The target was bile acid-CoA:amino acid N-acyltransferase.

Target sequence: MIQLTATPVSALVDEPVHIQVTGLTPFQMVTLQASLEDEIGRFYYSRAYYRANEAGEVDLEHAASLGGDYVGVHPMGLFWSLKPEKLLSRLMKRDVTRPFQVQLKVYDLDGLLDNKPASAPKASLTLERWYVAPDVTRIQVREGRLRGALFLPP

Starting minibinder sequence: RRRRVILDVLDVGDPVRYGDNVRVYPAYRIVYDLDDGTLRVYEFDVYFDDADFNEDDLDNFQFPPLRPR

Predicted complex (target, then binder):
């Protein structure tokens, strides 16, 4: 049985997440996709291609992406390579009191073409990515030419 | 969990233009780790497509996860 795991499933946006796929055929080729819908209805996605090892596993801490939105060993690559289809704008979080809901999915290598599934995913799960922990104070910064936020722990 | 003070800012002075349709702002993330006392500064260029620009985005922009070096 193919399983996709991410540890932890709820984390801050800059905290590492350990992603693994198990139960693949040895050396099986897969596409991993991350996706989310932002607060104004825009969709973002990223893809990376992986080959399972001899044990039928892909461990993003050690396995190199062979292509897609990044190449090489990047455990967080699916998250920082998220992109909209036709814009240069970056993903934005407008309500920091709610997390991003990120869907991870595993497809056969040819099961996802041009952002459209050709087949059902082999495994999926949803992650929460939080900009602030519940006990973090956010102070808006507007100082001269600077715009942004200061985040303070309790 | 690590205790950190994080400052995320854009410099919204005169933006640098990239072609006719894209403005570029210098951006900084400054992270002070309260557990080990380290200070890290990350510098970025942040791109906005003019067709999609909303002035409120400058006040509400949140940086994506950092790419490891």
């Amino acid at each position: 049985m193919i399983q996709l795991t991410a540890t932890p499933v709820s984390a801050l946006v800059d905290e590492p997440v350990h992603i693994q796929v198990t139960g693949l055929t040895p050396f099986q080729m897969v596409t991993l996709q991350a996706s989310l819908e932002d607060e104004i209805g825009r969709f973002y996605y990223s893809r990376a291609y992986y080959r399972a090892n001899e044990a039928g596993e892909v461990d993003l801490e050690h396995a190199a992406s062979l292509g897609g939105d990044y190449v090489g060993v990047h455990p967080m690559g699916l998250f920082w390579s998220l992109k909209p289809e036709k814009l240069l704008s970056r993903l934005m979080k407008r309500d920091v009191t709610r997390p991003f809901q990120v869907q991870l999915k595993v497809y056969d290598l040819d099961g996802l073409l041009d952002n459209k599934p050709a087949s059902a995913p082999k495994a999926s799960l949803t992650l929460e990515r939080w900009y602030v922990a519940p006990d973090v104070t956010r102070i808006q910064v507007r100082e001269g030419r600077l715009r942004g936020a200061l985040f303070l722990p309790p | 969990r690590r205790r950190r003070v994080i400052l995320d800012v854009l410099d919204v002075g005169d933006p640098v233009r990239y072609g006719d349709n894209v403005r570029v702002y210098p951006a900084y993330r400054i992270v002070y780790d309260l557990d080990d006392g380290t200070l890290r500064v990350y510098e970025f260029d942040v791109y906005f497509d003019d067709a999609d620009f909303n002035e409120d985005d400058l006040d509400n922009f949140q940086f994506p996860p950092l790419r490891p070096r």

All structures and binding effects described here were predicted, not measured.

The first design carried Ile6Val, Val12Ser and Gly13Ala. Binder Ile6 and Val12 had paired through their backbones with target Phe151 and Arg145, respectively, while Gly13 grazed that arginine. The predicted outcome was a wash, and the starting sequence remained the working design. Both pairings survived, probably because backbone hydrogen bonds can accommodate different side chains.

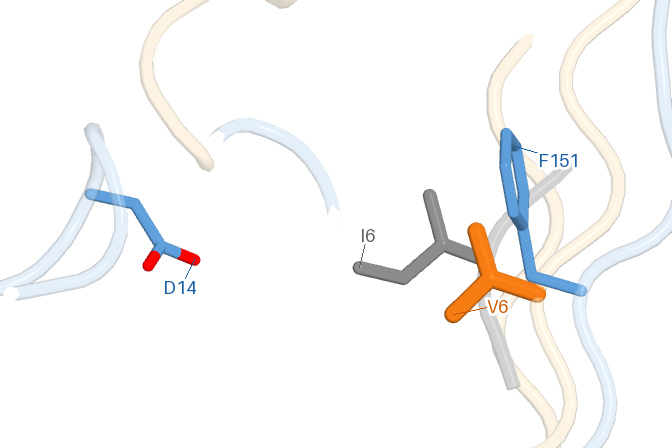
Ile6Val is shown near target Asp14 and Phe151, with the old side chain gray, the new one orange and target residues blue. Only one of the repeated predictions is pictured each time, with dashes for its possible hydrogen bonds; the text goes by what most predictions agree on, which may be fewer bonds.

The second design combined Val12Ser, Gln62Pro and Pro65Ala. In the binder's C-terminal loop, Gln62 had rested against target Lys93 and Tyr131, and Pro65 against target Val13 and Phe79. With these installed, the binder was predicted to be far inferior. No reliable pose emerged, but moving a rigid proline may have distorted the loop.

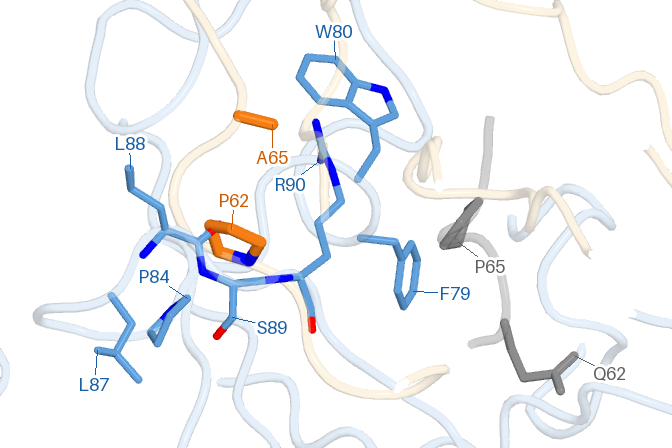
Gln62Pro and Pro65Ala are laid onto the earlier pose near target Phe79, Trp80 and Arg90.

Leu10Ile was next paired with Val12Ser, at positions whose backbones bonded to target Arg147 and Arg145. The expected effect was neither stronger nor weaker binding. Those bonds persisted, and Ser12 added a hydrogen bond to the target Arg145 backbone, perhaps offsetting the loss of valine's packing.

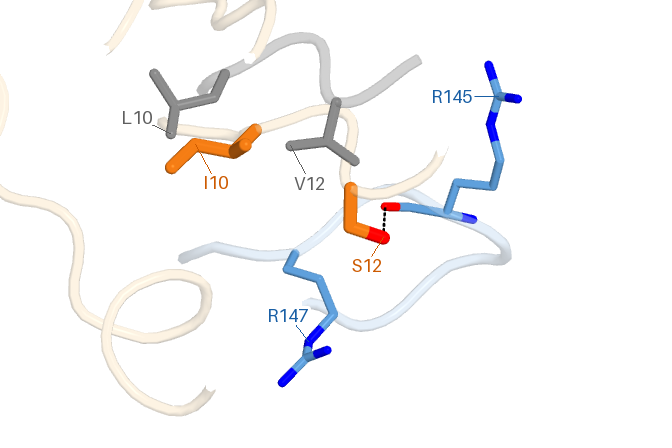
Val12Ser and Leu10Ile are shown with target Arg145 and Arg147.

Val5Ala, Phe61Ala and Gln62Met followed. Val5 had lain against target Leu152, Phe61 had brushed target Leu91 and Met92, and Gln62 had met target Lys93 and Tyr131. This variant was modelled to bind about as tightly as the working design. The new side chains made only glancing contacts, suggesting that the original packing was dispensable.

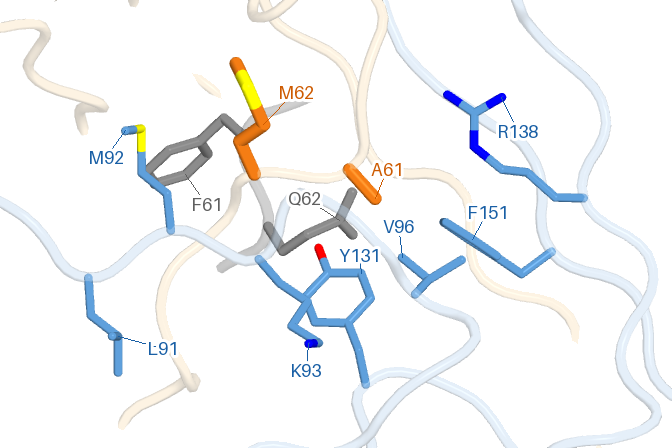
Gln62Met and Phe61Ala are shown near target Leu91, Lys93 and Tyr131.

Ile6Val and Val12Ser returned alongside Pro64Ile, whose proline had skimmed target Arg90 and Tyr131. The predicted outcome was a gain, and this became the working design. Ile64 only grazed target Leu91, but binder Arg29 and Tyr42 gained hydrogen bonds to the backbones of target Tyr131 and Asp14, respectively. Since the other substitutions had appeared in a neutral design, removing the proline may have let the binder settle differently, although it was not tested alone.

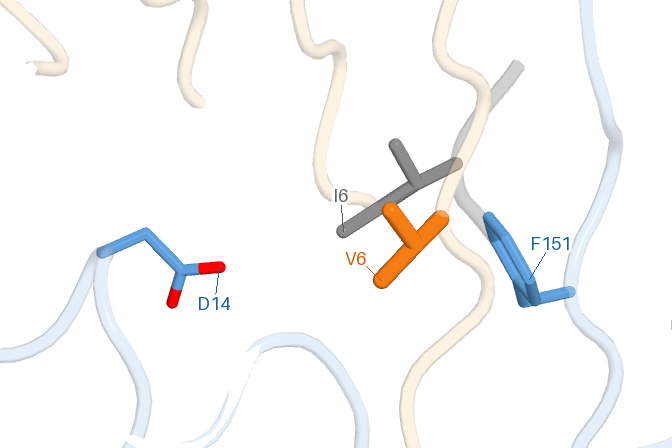
Ile6Val is shown beside target Asp14 and Phe151.

Asp8Arg and Gln62Asn came next. Asp8 had hydrogen-bonded to target Tyr131, which Gln62 touched lightly. With these installed, the binder was predicted to be inferior. Asn62 gained a backbone bond to target Lys93, but both Arg8 and binder Arg29 were left without their contacts to target Tyr131, a plausible cause of the decline.

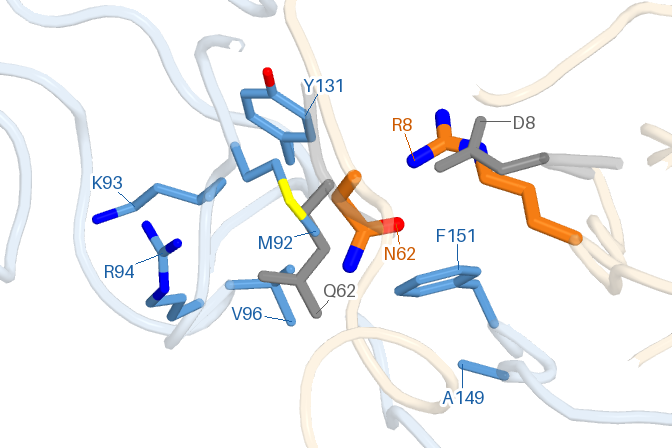
Gln62Asn and Asp8Arg are shown with target Lys93, Tyr131 and Phe151.

Another design joined Leu34Tyr to Tyr42Asn. Leu34 had contacted target Pro153, while Tyr42 lay against target Asp14 and bonded to its backbone. The expected effect was much weaker binding. Tyr34 kept its contact, but Asn42 made no lasting one, the pose shifted, and binder Arg29 lost its salt bridge to target Asp14. Asparagine was probably too short to replace tyrosine.

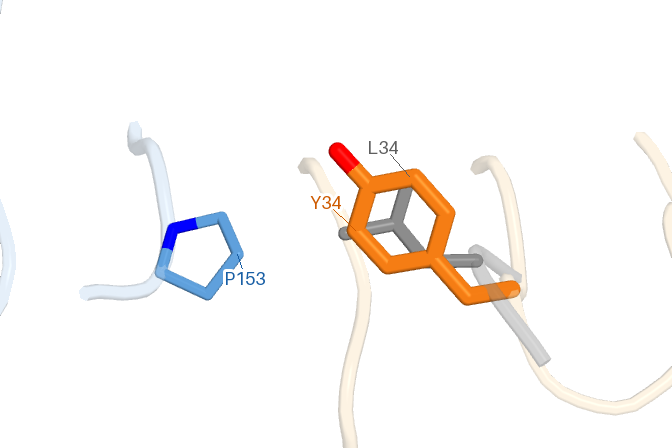
Leu34Tyr is shown at target Pro153, with the old binder laid onto the new pose.

Arg4Gln, Ser12Asp and Leu58Phe altered residues that had, respectively, formed a salt bridge with target Asp14, bonded to target Arg145 and leaned on target Arg147. This variant was modelled to bind far less tightly than the working design. Asp12 gained a salt bridge to target Arg147, which Phe58 still touched, but binder positions 4, 29 and 42 all lost their bonds to target Asp14. Removing a positive charge may have unravelled that network.

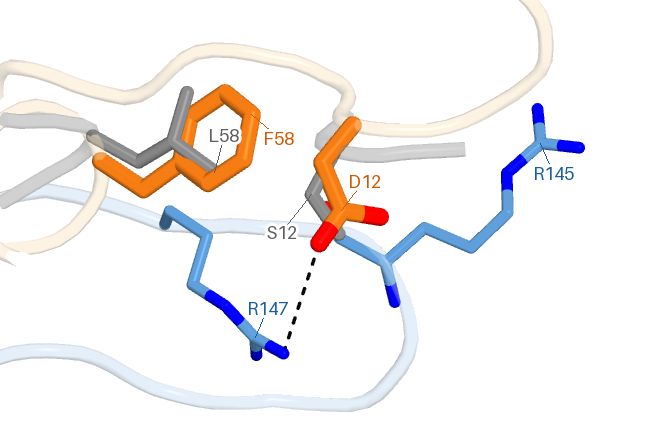
Ser12Asp and Leu58Phe are shown near target Arg145 and Arg147, with the old binder laid onto the new pose.

Asp8Glu, Phe48Met and Asp57Arg were then combined. Asp8 had bonded to target Tyr131, while Phe48 and Asp57 held target Arg90 through packing and a salt bridge. The predicted outcome was a loss. Glu8 preserved the aspartate's contacts, but Met48 and Arg57 released target Arg90, whose positive charge presumably suited an aromatic ring and an acid better.

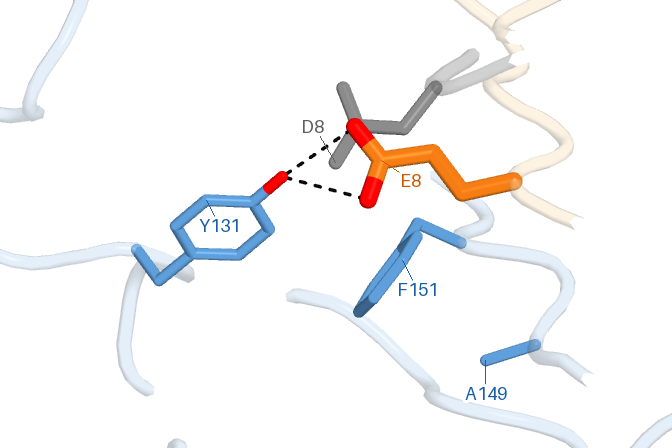
Asp8Glu is shown with target Tyr131, Ala149 and Phe151.

Val9Ala, Leu10Phe and Leu34Phe changed residues that had contacted target Leu146, Arg147 and Pro153, respectively. With these installed, the binder was predicted to be about equivalent. Ala9 kept its contact and Phe10 added packing against target Arg147, while Phe34 disengaged, so small effects may have cancelled.

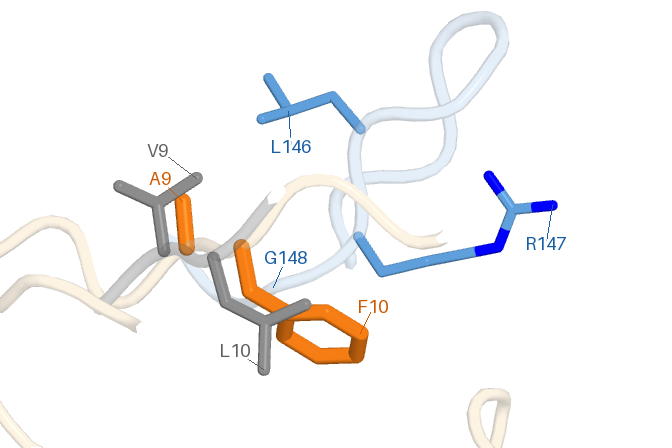
Leu10Phe and Val9Ala are shown along target Leu146, Arg147 and Gly148.

Gly13Tyr and Leu66Asn followed. The Gly13 backbone had bonded to target Arg145, and Leu66 had rested on target Val13 and Asp14. The expected effect was weaker binding. Tyr13 lay against the arginine instead, and Asn66 merely brushed target Trp80. Either losing glycine's flexibility or placing a polar amide at a hydrophobic contact could have been responsible.

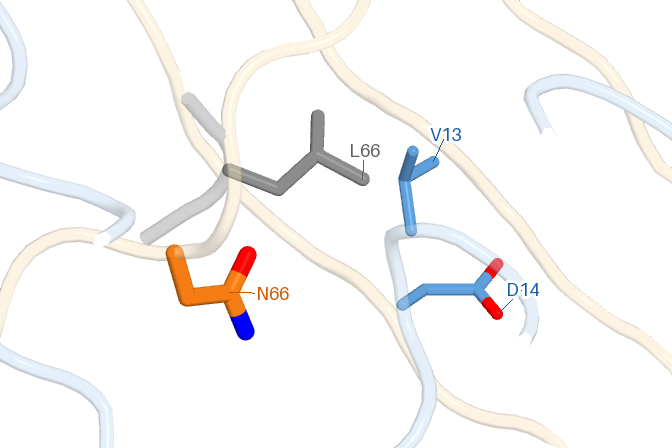
Leu66Asn is shown near target Val13 and Asp14.

The next design paired Pro65Ala with Leu66Met. Pro65 had touched target Trp80 and Leu82, and Leu66 target Val13 and Asp14. This variant was modelled to bind more tightly and became the working design. Ala65 retained the tryptophan contact, Met66 spanned target Val13 and Tyr131, and binder Ile64 reached target Leu36 and Arg129. Together, the substitutions probably let a more pliable, still nonpolar loop fit the surface better.

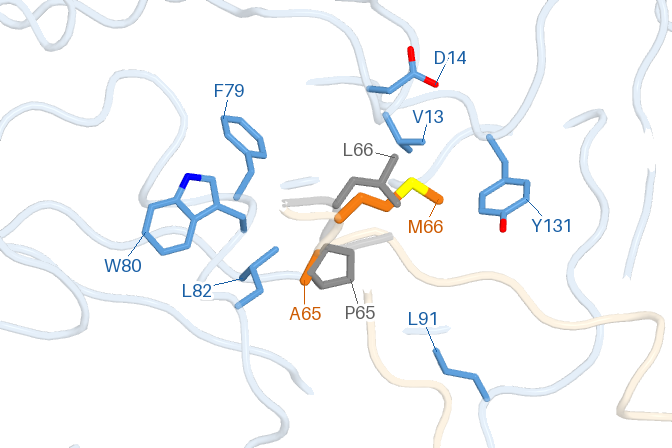
Leu66Met and Pro65Ala are shown with target Val13, Trp80, Leu82 and Tyr131.

Leu10Ile, Asp36Thr and Gln62Val came next. Leu10 and Gln62 had bonded to the backbones of target Arg147 and Arg94, respectively, while Asp36 had no stable partner. The predicted outcome was a wash. Ile10 kept its bond, Thr36 stayed free, and Val62 nestled against target Leu91, Lys93 and Tyr131, apparently trading a hydrogen bond for packing.

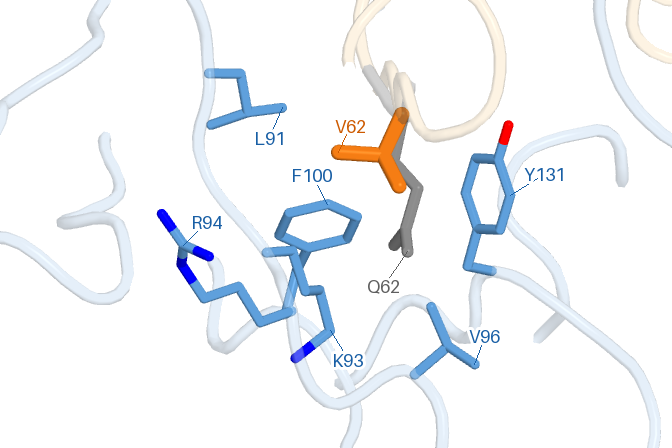
Gln62Val is shown among target Leu91, Lys93, Arg94 and Tyr131.

Phe44Leu, Tyr47Leu and Pro68Ala were tried together. Binder Phe44 had grazed target Tyr131, Tyr47 had skimmed target Ser89 and Arg90, and Pro68 had lain against target Trp80. With these installed, the binder was predicted to be inferior. Leu47 remained marginal, and neither Leu44 nor Ala68 held the target. Losing proline's fit against the tryptophan ring may have contributed.

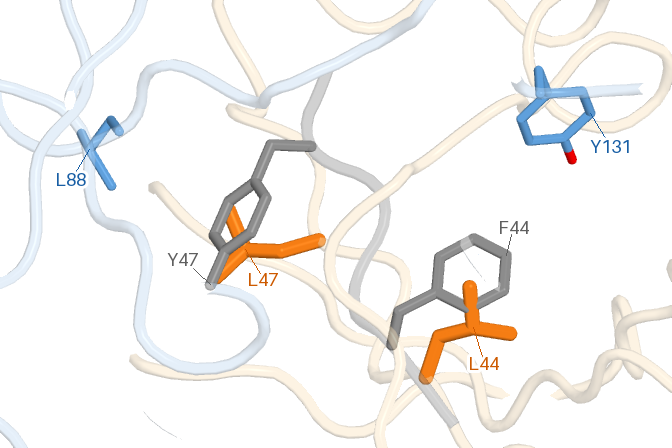
Tyr47Leu and Phe44Leu are shown near target Leu88 and Tyr131.

Tyr42Lys, Tyr47Glu and Arg67Tyr replaced residues that had, respectively, bonded to target Asp14, brushed target Arg90 and rested on target Trp80. The expected effect was much weaker binding. Lys42 and Tyr67 found no lasting partners, the pose moved, and binder Arg4 lost its salt bridge to target Asp14. This again implicated binder Tyr42, though it was never changed alone.

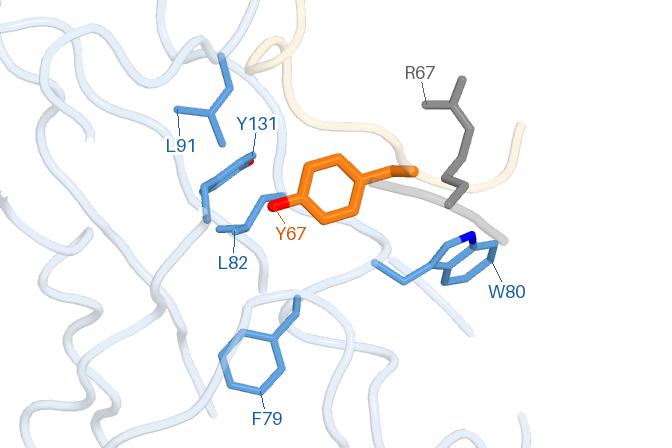
Arg67Tyr is shown near target Phe79, Trp80 and Leu82.

Val5Leu, Asp14Leu and Tyr47Arg followed. Val5 had contacted target Leu150 and Leu152, while the binder's own Asp14 and Tyr47 grazed target Arg145 and Arg90, respectively. This variant was modelled to bind about as tightly as the working design. Leu5 still met target Leu152, and the other positions stayed peripheral, which probably explained their tolerance.

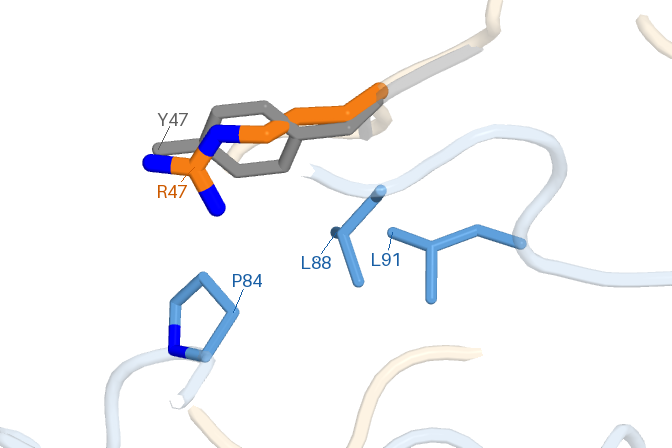
Tyr47Arg is shown with target Pro84, Leu88 and Leu91.

Arg1Gly, Gln62Val and Phe63Val were then combined. Arg1 had lacked a stable partner, Gln62 had engaged target Arg94 and Tyr131, and Phe63 had touched target Tyr44 and Leu91. The predicted outcome was a gain, and all were carried forward. Gly1 stayed free and Val63 made only light contact, but Val62 met target Lys93, Phe100 and Tyr131, and binder Ile64 gained target Leu91. Gln62Val had earlier appeared in a neutral design, so a smaller neighbour may have helped it fit, although no substitution was isolated.

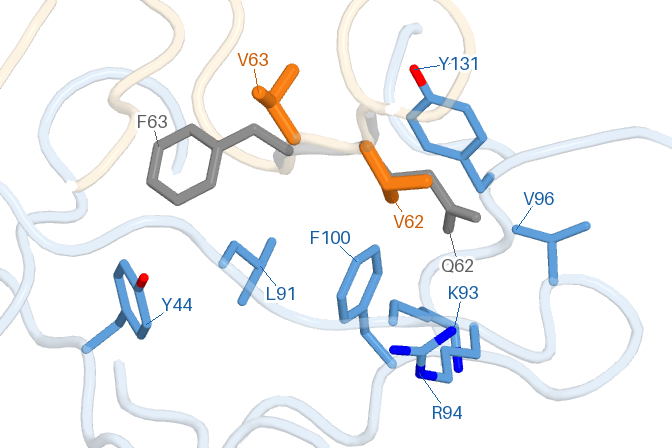
Gln62Val and Phe63Val are shown among target Tyr44, Leu91, Phe100 and Tyr131.

This design was the best overall, with predicted binding far better than at the start. It carried Arg1Gly, Ile6Val, Val12Ser, Gln62Val, Phe63Val, Pro64Ile, Pro65Ala and Leu66Met.

Final sequence: GRRRVVLDVLDSGDPVRYGDNVRVYPAYRIVYDLDDGTLRVYEFDVYFDDADFNEDDLDNFVVIAMRPR

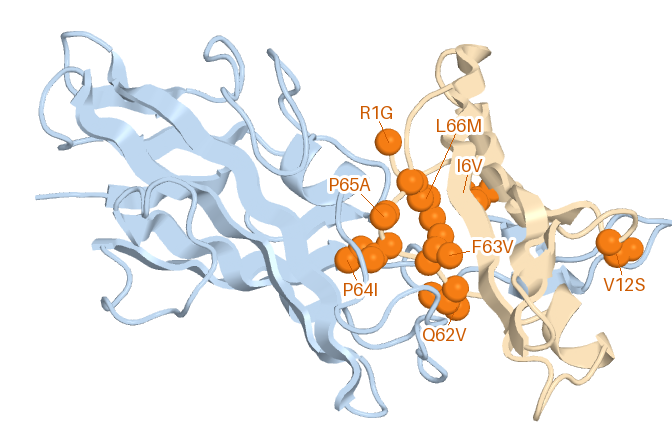
The final complex is shown with the target pale blue, the binder pale orange and side chains that differ from the start as orange spheres.

The predictions favored a binder whose backbone at positions 6, 8, 10 and 12 paired with target Phe151, Ala149, Arg147 and Arg145, with some freedom in the nonpolar side chains along that strand. They favored binder Arg4, Arg29 and Tyr42 around target Asp14, an acid at position 8 for target Tyr131, and an aromatic at 48 with an acid at 57 for target Arg90. In the binder's C-terminal loop, they preferred nonpolar Val62, Ile64, Ala65 and Met66 against the surface formed by target Val13, Leu82, Leu91, Phe100 and Tyr131, with binder Arg67 and Pro68 covering target Trp80. The binder changes to avoid, each inferred from combined substitutions, were removing Arg4 or Tyr42, reversing the charge at 8 or 57, and placing proline at 62 or a small polar residue at 66.